Side-chain changes in a minibinder against RNA pyrophosphohydrolase

The site on this RNA pyrophosphohydrolase from Hyphomicrobiales poses a problem of mixed chemistry. Aromatic and aliphatic side chains lie among acidic and basic ones, spread over strands, loops and helices, so a binder has to cover greasy surface while finding partners for the polar groups beside it. The starting design is a helical minibinder of 75 residues.

Target sequence: MLRQVGAIPFVIRETEPLVLMITSRTHERWIFPKGAVEEGETAAEAALREAYEEAGIRGRMLEQFAHDVQAVKQLSDGPRDLIVTYIPLHFSEQHDDWPERKNRDRHWVTLSDARKIAGGPDIHGALEGFEALLPDLHSIAKIR

Starting binder: MSEYTDEEVKIIQRRYSLFVRIVNFSEEVRRKLGDKLDRDMSIVEKLRILLRHIDELPEAREYRESFEELLRMLE

Co-folded model of the target and the binder:
């Protein structure tokens, strides 16, 4: 069973929150930043690194609100089952130049729109977990 | 669970990617609509603004039908 970590970058508003989505490398899906945990990293450190590398953003990882989602990764020798631990990232800044800028589209969307553009049970699972956490995330975002 | 079929989602994702690229990288769109397209808007709101001005935007106008269909699918 493969494991990865991902970040759900968000901002809180009086209306529904915004989340930041990126395209997959093939530009066929709108997803959240994610990748493998490297040697010497915690899950939160890896997810924060992937958010910067893939989406060009920084913020505070809210590790206490991590949730797991089942997914499938397509590899050259076939599909593999994958668990992605998604962690909300309370957005603080966005960079105009970042490591994967040329390989990724990036856009802030409302949560309602994220549900419409998301494909597959993995991204819907990530959004469901995030939505369940909104009362707590509102409290934390307010303190900041 | 999506309210769209798998095939509809694929179409939405491709057309949304094109929309995002035009909004982010078209100089004419940035210059003419940059102060009108707010991060906080829904996709539908942004599409309506773009389509309202699209006759003035030769690069974006090339993809009018794609944007119109995307709007119809998301409304």
């Amino acid at each position: 069973m493969l494991r990865q970590v991902g970040a759900i970058p968000f901002v809180i508003r009086e209306t529904e929150p915004l989340v930041l989505m990126i395209t997959s490398r093939t530009h066929e899906r709108w997803i959240f930043p994610k990748g493998a945990v490297e040697e010497g990293e915690t899950a939160a450190e890896a997810a924060l690194r992937e958010a910067y590398e893939e989406a060009g953003i920084r913020g505070r990882m809210l590790e206490q609100f991590a949730h797991d989602v089942q997914a499938v990764k397509q590899l050259s020798d076939g599909p593999r089952d994958l668990i992605v631990t998604y962690i909300p990232l309370h957005f603080s800044e966005q960079h105009d130049d970042w490591p994967e800028r040329k390989n990724r589209d990036r856009h802030w969307v409302t949560l309602s729109d994220a549900r419409k553009i998301a494909g597959g049970p993995d991204i819907h699972g990530a959004l469901e977990g995030f939505e369940a956490l909104l009362p707590d995330l509102h409290s934390i975002a307010k303190i900041r | 669970m999506s309210e769209y079929t798998d095939e509809e989602v694929k179409i939405i994702q491709r057309r949304y990617s094109l929309f995002v690229r035009i909004v982010n990288f078209s100089e004419e769109v940035r210059r003419k609509l940059g102060d009108k397209l707010d991060r906080d808007m829904s996709i539908v709101e942004k599409l309506r603004i773009l389509l309202r001005h699209i006759d003035e935007l030769p690069e974006a106008r090339e993809y009018r039908e794609s944007f119109e269909e995307l709007l119809r699918m998301l409304e």

All structures and binding changes here come from a computational model that assesses predicted interfaces, and none is measured. Each candidate makes one change to the incumbent, the best design so far, and is compared with it.

Candidate 1. With valine in place of the binder's Lys46, the predicted effect is negative. The lysine, in helix 3, lies against target His107 and hydrogen-bonds to it, whereas the short, nonpolar valine makes no lasting contact. Elsewhere, binder Tyr16 leaves target Val109, binder Asp40 loses its backbone hydrogen bond to target Arg13, and binder Arg39 comes near that like-charged arginine. Lost reach and polarity are plausible causes. Lys46 stays.

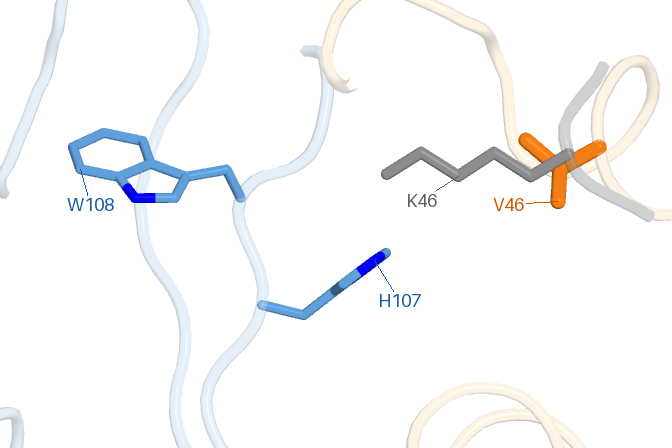
Valine in place of binder Lys46 near target His107 and Trp108, with the old side chain gray, the new one orange and target residues blue. The close-ups each come from a single predicted structure, whose polar contacts are dashed; the text follows the consensus of the predictions, so the two can differ.

Candidate 2. Threonine in place of Ser17, in binder helix 1, has a positive predicted effect. Either residue hydrogen-bonds to target Trp30, and the only other difference is that binder Tyr16 loses contact with target Val109. Threonine keeps the hydroxyl and adds a methyl group that might restrict its orientation, but the contacts do not explain the gain. This candidate becomes the incumbent.

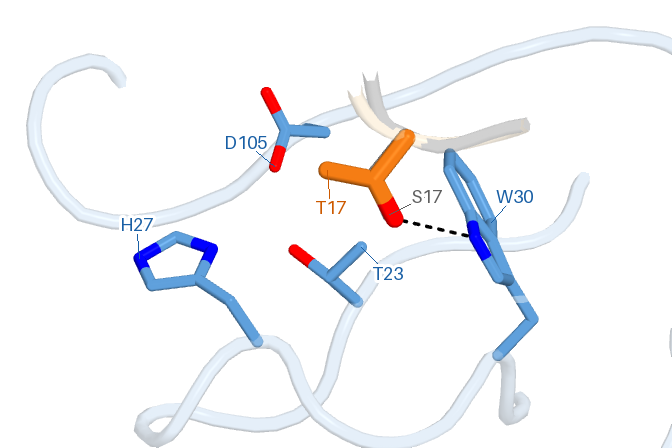
Threonine in place of binder Ser17, with target Thr23, His27, Trp30 and Asp105.

Candidate 3. Proline goes in place of Lys36 in binder helix 2, and the predicted effect is negative. Neither residue touches the target consistently, so the contacts offer no explanation. Proline lacks the backbone NH that a helix uses for hydrogen bonding, and it may disturb the binder's own fold. The change is dropped.

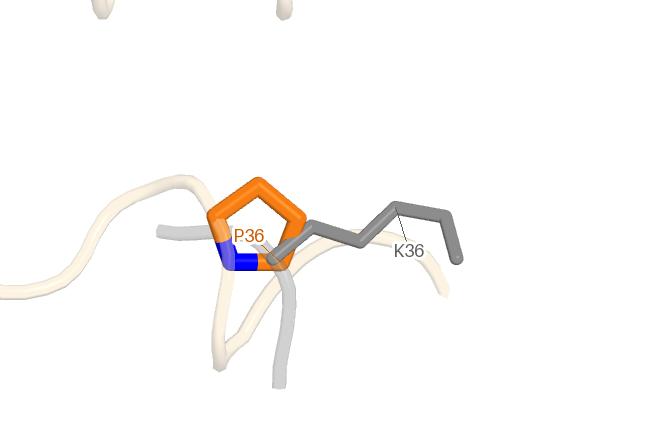
Proline in place of binder Lys36, with no target residue close enough to be drawn.

Candidate 4. For arginine in place of Ser2, near the binder's N terminus, the predicted effect is negative. The serine only grazes target His124, and the arginine finds no steady partner. So small a difference in contacts leaves the result unexplained. Ser2 is retained.

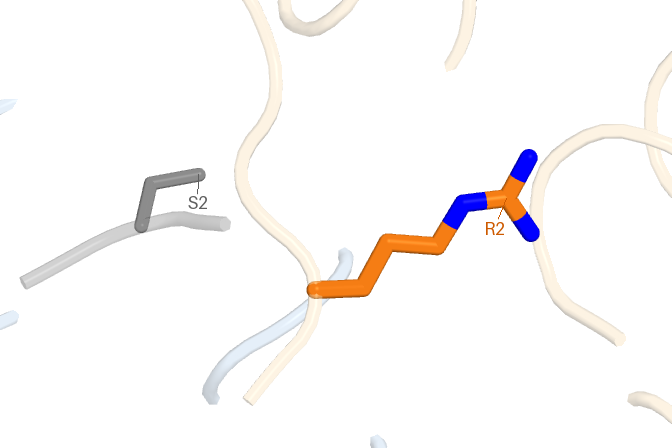
Arginine in place of binder Ser2, with the old binder laid onto the new pose and no target residue near enough to draw.

Candidate 5. Leucine in place of Val20, in binder helix 1, gives a strongly negative predicted effect. The valine nestles against target Trp30 and His107. With leucine the model cannot place the binder confidently, so its contacts are unknown. Since both residues are hydrophobic, a reasonable inference is that the space suits a compact side chain and cannot take a longer one. The incumbent stands.

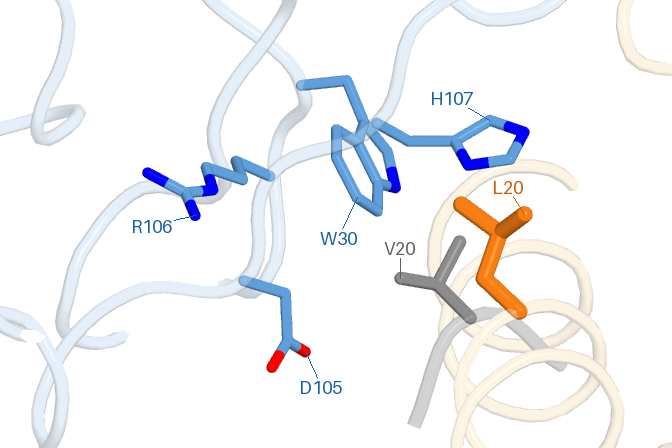
Leucine in place of binder Val20, with target Trp30, Asp105, Arg106 and His107.

Candidate 6. The predicted effect of arginine in place of Phe25, also in binder helix 1, is positive. The phenylalanine merely brushes target Arg101. The arginine forms a salt bridge with target Asp105, which already pairs with binder Arg21 one helical turn away. The gain probably comes from trading a little-used hydrophobic ring for a charge that complements this acidic spot. The new incumbent carries Thr17 and Arg25.

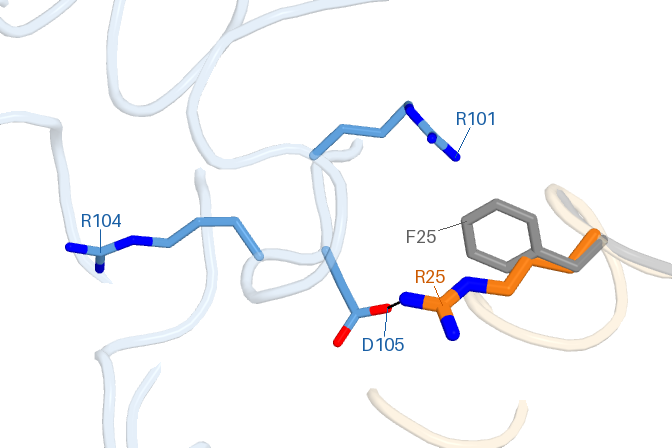
Arginine in place of binder Phe25, with target Arg101, Arg104 and Asp105.

Candidate 7. With isoleucine in place of Tyr16 in binder helix 1, the predicted effect is strongly negative. The tyrosine rests against target Trp30, His107 and Ile117 and hydrogen-bonds to His107. Isoleucine still meets Trp30 and Ile117 but loses the histidine altogether. Binder Gln13 gains a hydrogen bond to the backbone of target Trp30, while binder Arg39 leaves target Leu18. Hydrophobic contact alone seems insufficient here, and Tyr16 stays.

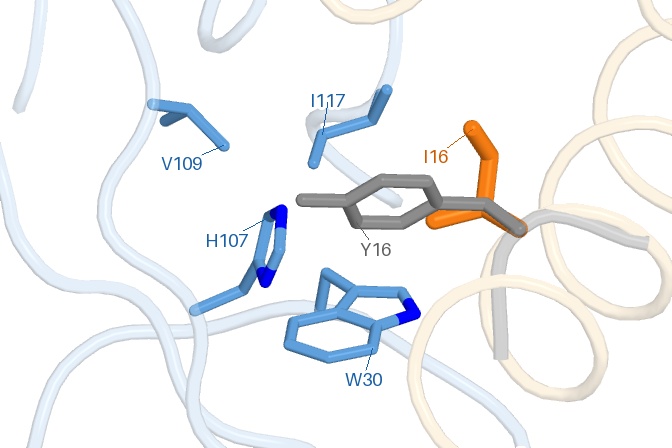
Isoleucine in place of binder Tyr16, with target Trp30, His107, Val109 and Ile117.

Candidate 8. Proline in place of the binder's Ile12 has a large negative predicted effect. The isoleucine makes a hydrophobic contact with target Ile117 that proline does not maintain. Binder Tyr4 also leaves target Lys116, and binder Lys46 no longer lies against target His107. Proline may distort helix 1 as well as removing a contact, and this candidate cannot separate those costs. It is set aside.

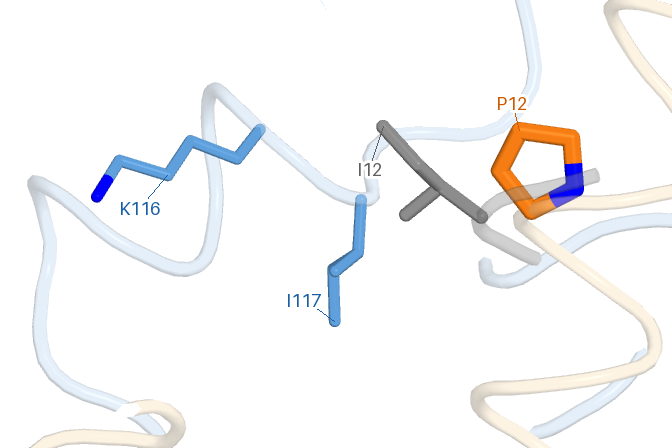
Proline in place of binder Ile12, with target Lys116 and Ile117.

Candidate 9. When alanine goes in place of the binder's Tyr16, the predicted effect is negative and large. Its methyl group only skims target Trp30 and Ile117 and falls short of His107. Binder Ile43 picks up contact with Ile117, but binder Lys46 stops resting against His107. As with isoleucine, the side chain appears to lack the length and polar tip needed to engage the histidine. The incumbent is unchanged.

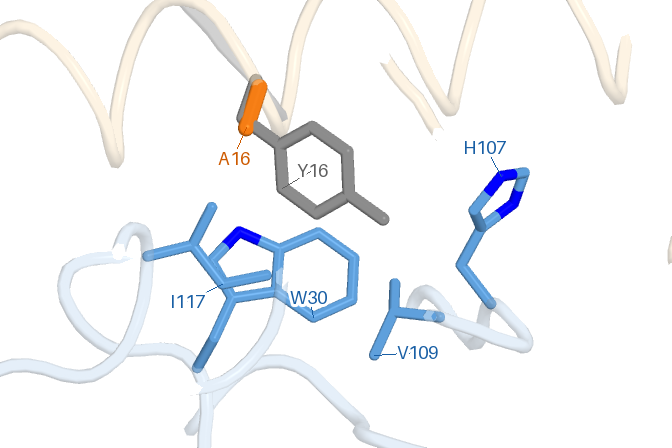
Alanine in place of binder Tyr16, with target Trp30, His107, Val109 and Ile117.

Candidate 10. Arginine in place of the binder's Tyr16 is about neutral in its predicted effect. Like tyrosine, it spans target Trp30, His107 and Ile117 and hydrogen-bonds to His107. Its neighbors rearrange: binder Ile43 meets His107 as Lys46 lets go, and binder Gln13 bonds to the Trp30 backbone. Binder Asp40 loses its backbone bond to target Arg13, which binder Arg39 approaches. Taken together, the variants at position 16 suggest that length and hydrogen bonding matter more than an aromatic ring. With no gain, tyrosine is kept.

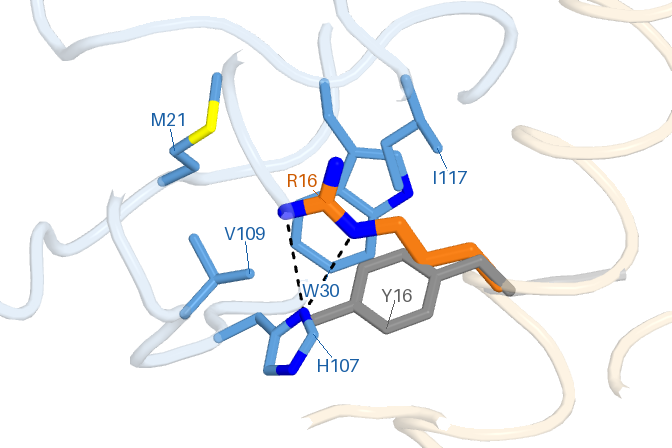
Arginine in place of binder Tyr16, with target Met21, Trp30, His107, Val109 and Ile117.

Candidate 11. Phenylalanine in place of the binder's Lys46 brings a strongly negative predicted effect. The ring preserves contact with target His107 but cannot replace the lysine's hydrogen bond. Together with valine, this suggests a preference for a flexible, polar side chain. The bond may not be the whole story, since candidate 10 loses it without a net penalty, and the ring's bulk could also count. Lys46 remains.

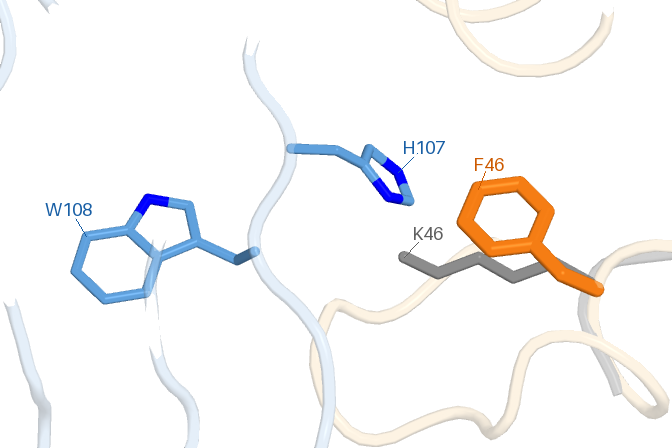
Phenylalanine in place of binder Lys46, with target His107 and Trp108.

Candidate 12. For alanine in place of Gln13, in binder helix 1, the predicted effect is strongly negative. The glutamine lies along target Trp30 and hydrogen-bonds to the backbone of target Ile117. Alanine instead touches target Arg29 and bonds to Trp30 through its own backbone. Binder Lys10 gains a salt bridge with target Glu28 and binder Tyr16 regains target Val109, but binder Lys46 loses His107 and binder Leu74 loses its backbone bond to target Lys116. The spread of these differences suggests that the glutamine helps position the whole binder. It is retained.

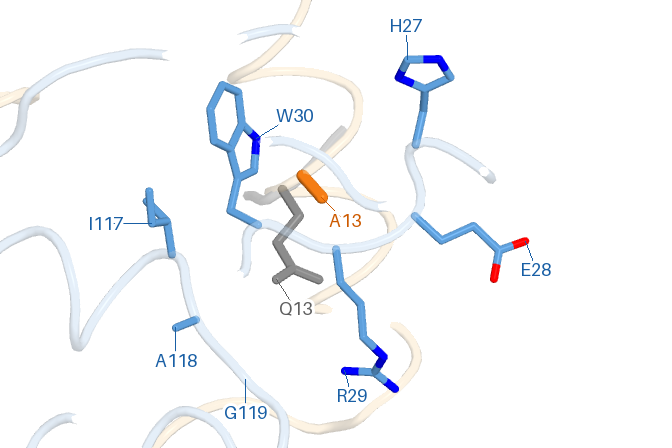
Alanine in place of binder Gln13, with target Glu28, Arg29, Trp30 and Ile117 among the residues drawn.

Candidate 13. Histidine in place of Ser42, in a binder loop, has essentially no predicted effect. The serine sits at the fringe of target Thr110 and Asp113, while histidine presses against Thr110 and hydrogen-bonds to it. Meanwhile binder Asp40 loses its backbone bond to target Arg13, and binder Arg39 nears that positive charge. The gains and losses may cancel. Ser42 stays.

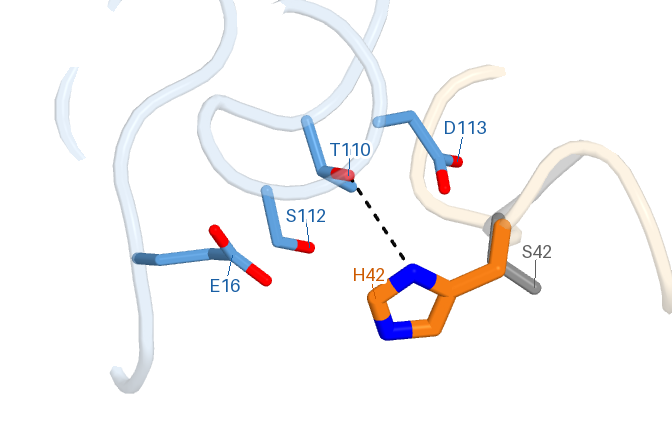
Histidine in place of binder Ser42, with target Glu16, Thr110, Ser112 and Asp113.

Candidate 14. With glutamate in place of Asp40, in the same binder loop, the predicted effect is neutral. Either acid forms a salt bridge and a backbone hydrogen bond with target Arg13, although glutamate gives up the aspartate's close packing. The loop seems to accommodate the extra length with the charge pairing intact. The incumbent keeps Asp40.

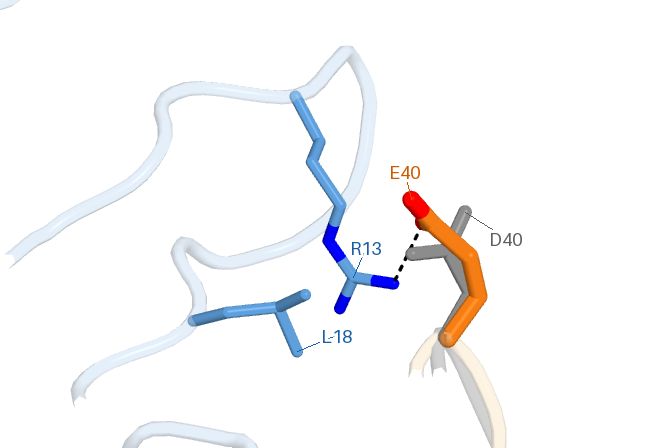
Glutamate in place of binder Asp40, with target Arg13 and Leu18.

Candidate 15. The predicted effect of proline in place of Ile43, in binder helix 3, is strongly negative. Proline keeps the isoleucine's contacts with target Val109 and Asp113 and adds His107, but the backbone hydrogen bond to Asp113 disappears. Proline has no amide hydrogen to donate, which is a likely cause. Nearby, binder Arg39 leaves target Leu18 and nears Arg13, binder Asp40 loses its backbone bond to Arg13, and binder Lys46 no longer rests against His107. The change is not kept.

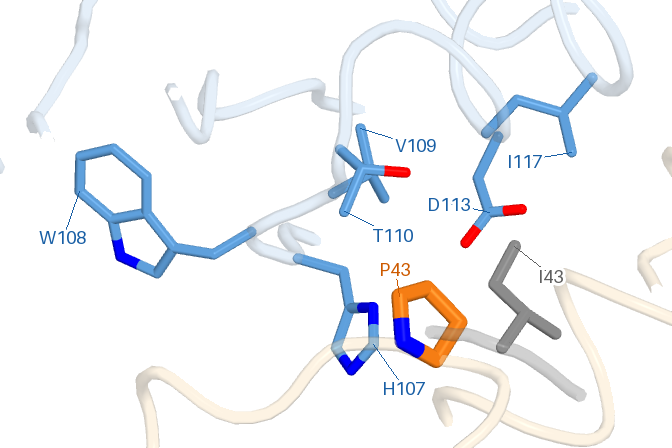
Proline in place of binder Ile43, with target His107, Val109, Asp113 and Ile117 among the residues drawn.

Candidate 16. Methionine in place of Leu74, in binder helix 4, makes little difference to predicted binding. Each residue lies against target Lys116 and hydrogen-bonds to it through the binder backbone. That bond needs no particular side chain, and either nonpolar group can presumably cover the lysine's hydrocarbon stem. Leu74 is kept.

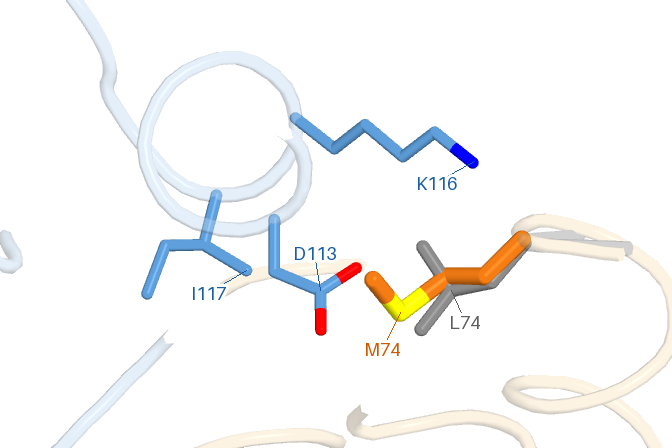
Methionine in place of binder Leu74, with target Asp113, Lys116 and Ile117.

The best design overall is candidate 6, with threonine in place of Ser17 and arginine in place of Phe25. Its predicted binding is much better than that of the starting design, and its interface is modelled with confidence.

Final binder: MSEYTDEEVKIIQRRYTLFVRIVNRSEEVRRKLGDKLDRDMSIVEKLRILLRHIDELPEAREYRESFEELLRMLE

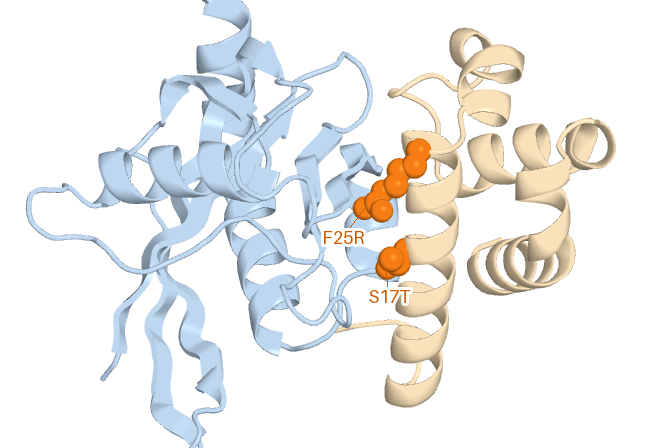
The whole final complex, with the target pale blue, the binder pale orange and the changed side chains, Thr17 and Arg25, as orange spheres.

The predictions favor a binder whose first helix fits closely against target Trp30, His107 and Ile117. On that helix they favor hydrophobic isoleucine at 12, glutamine at 13 to reach the target backbone, a long hydrogen-bonding side chain such as tyrosine or arginine at 16, threonine over serine at 17, and compact valine at 20. Target Asp105 appears to welcome positive charge, supplied by binder Arg21 and Arg25.

Beyond that helix, the modelled interface relies on binder Ile43, with its backbone free to bond to target Asp113, and on binder Lys46 beside target His107. There is more latitude at binder position 40, where either acid pairs with target Arg13, and at 42 and 74. In the binder, the predictions argue against short nonpolar residues at 13 or 16, leucine at 20, nonpolar replacements at 46, arginine at 2, and proline at the helical positions 12, 36 and 43.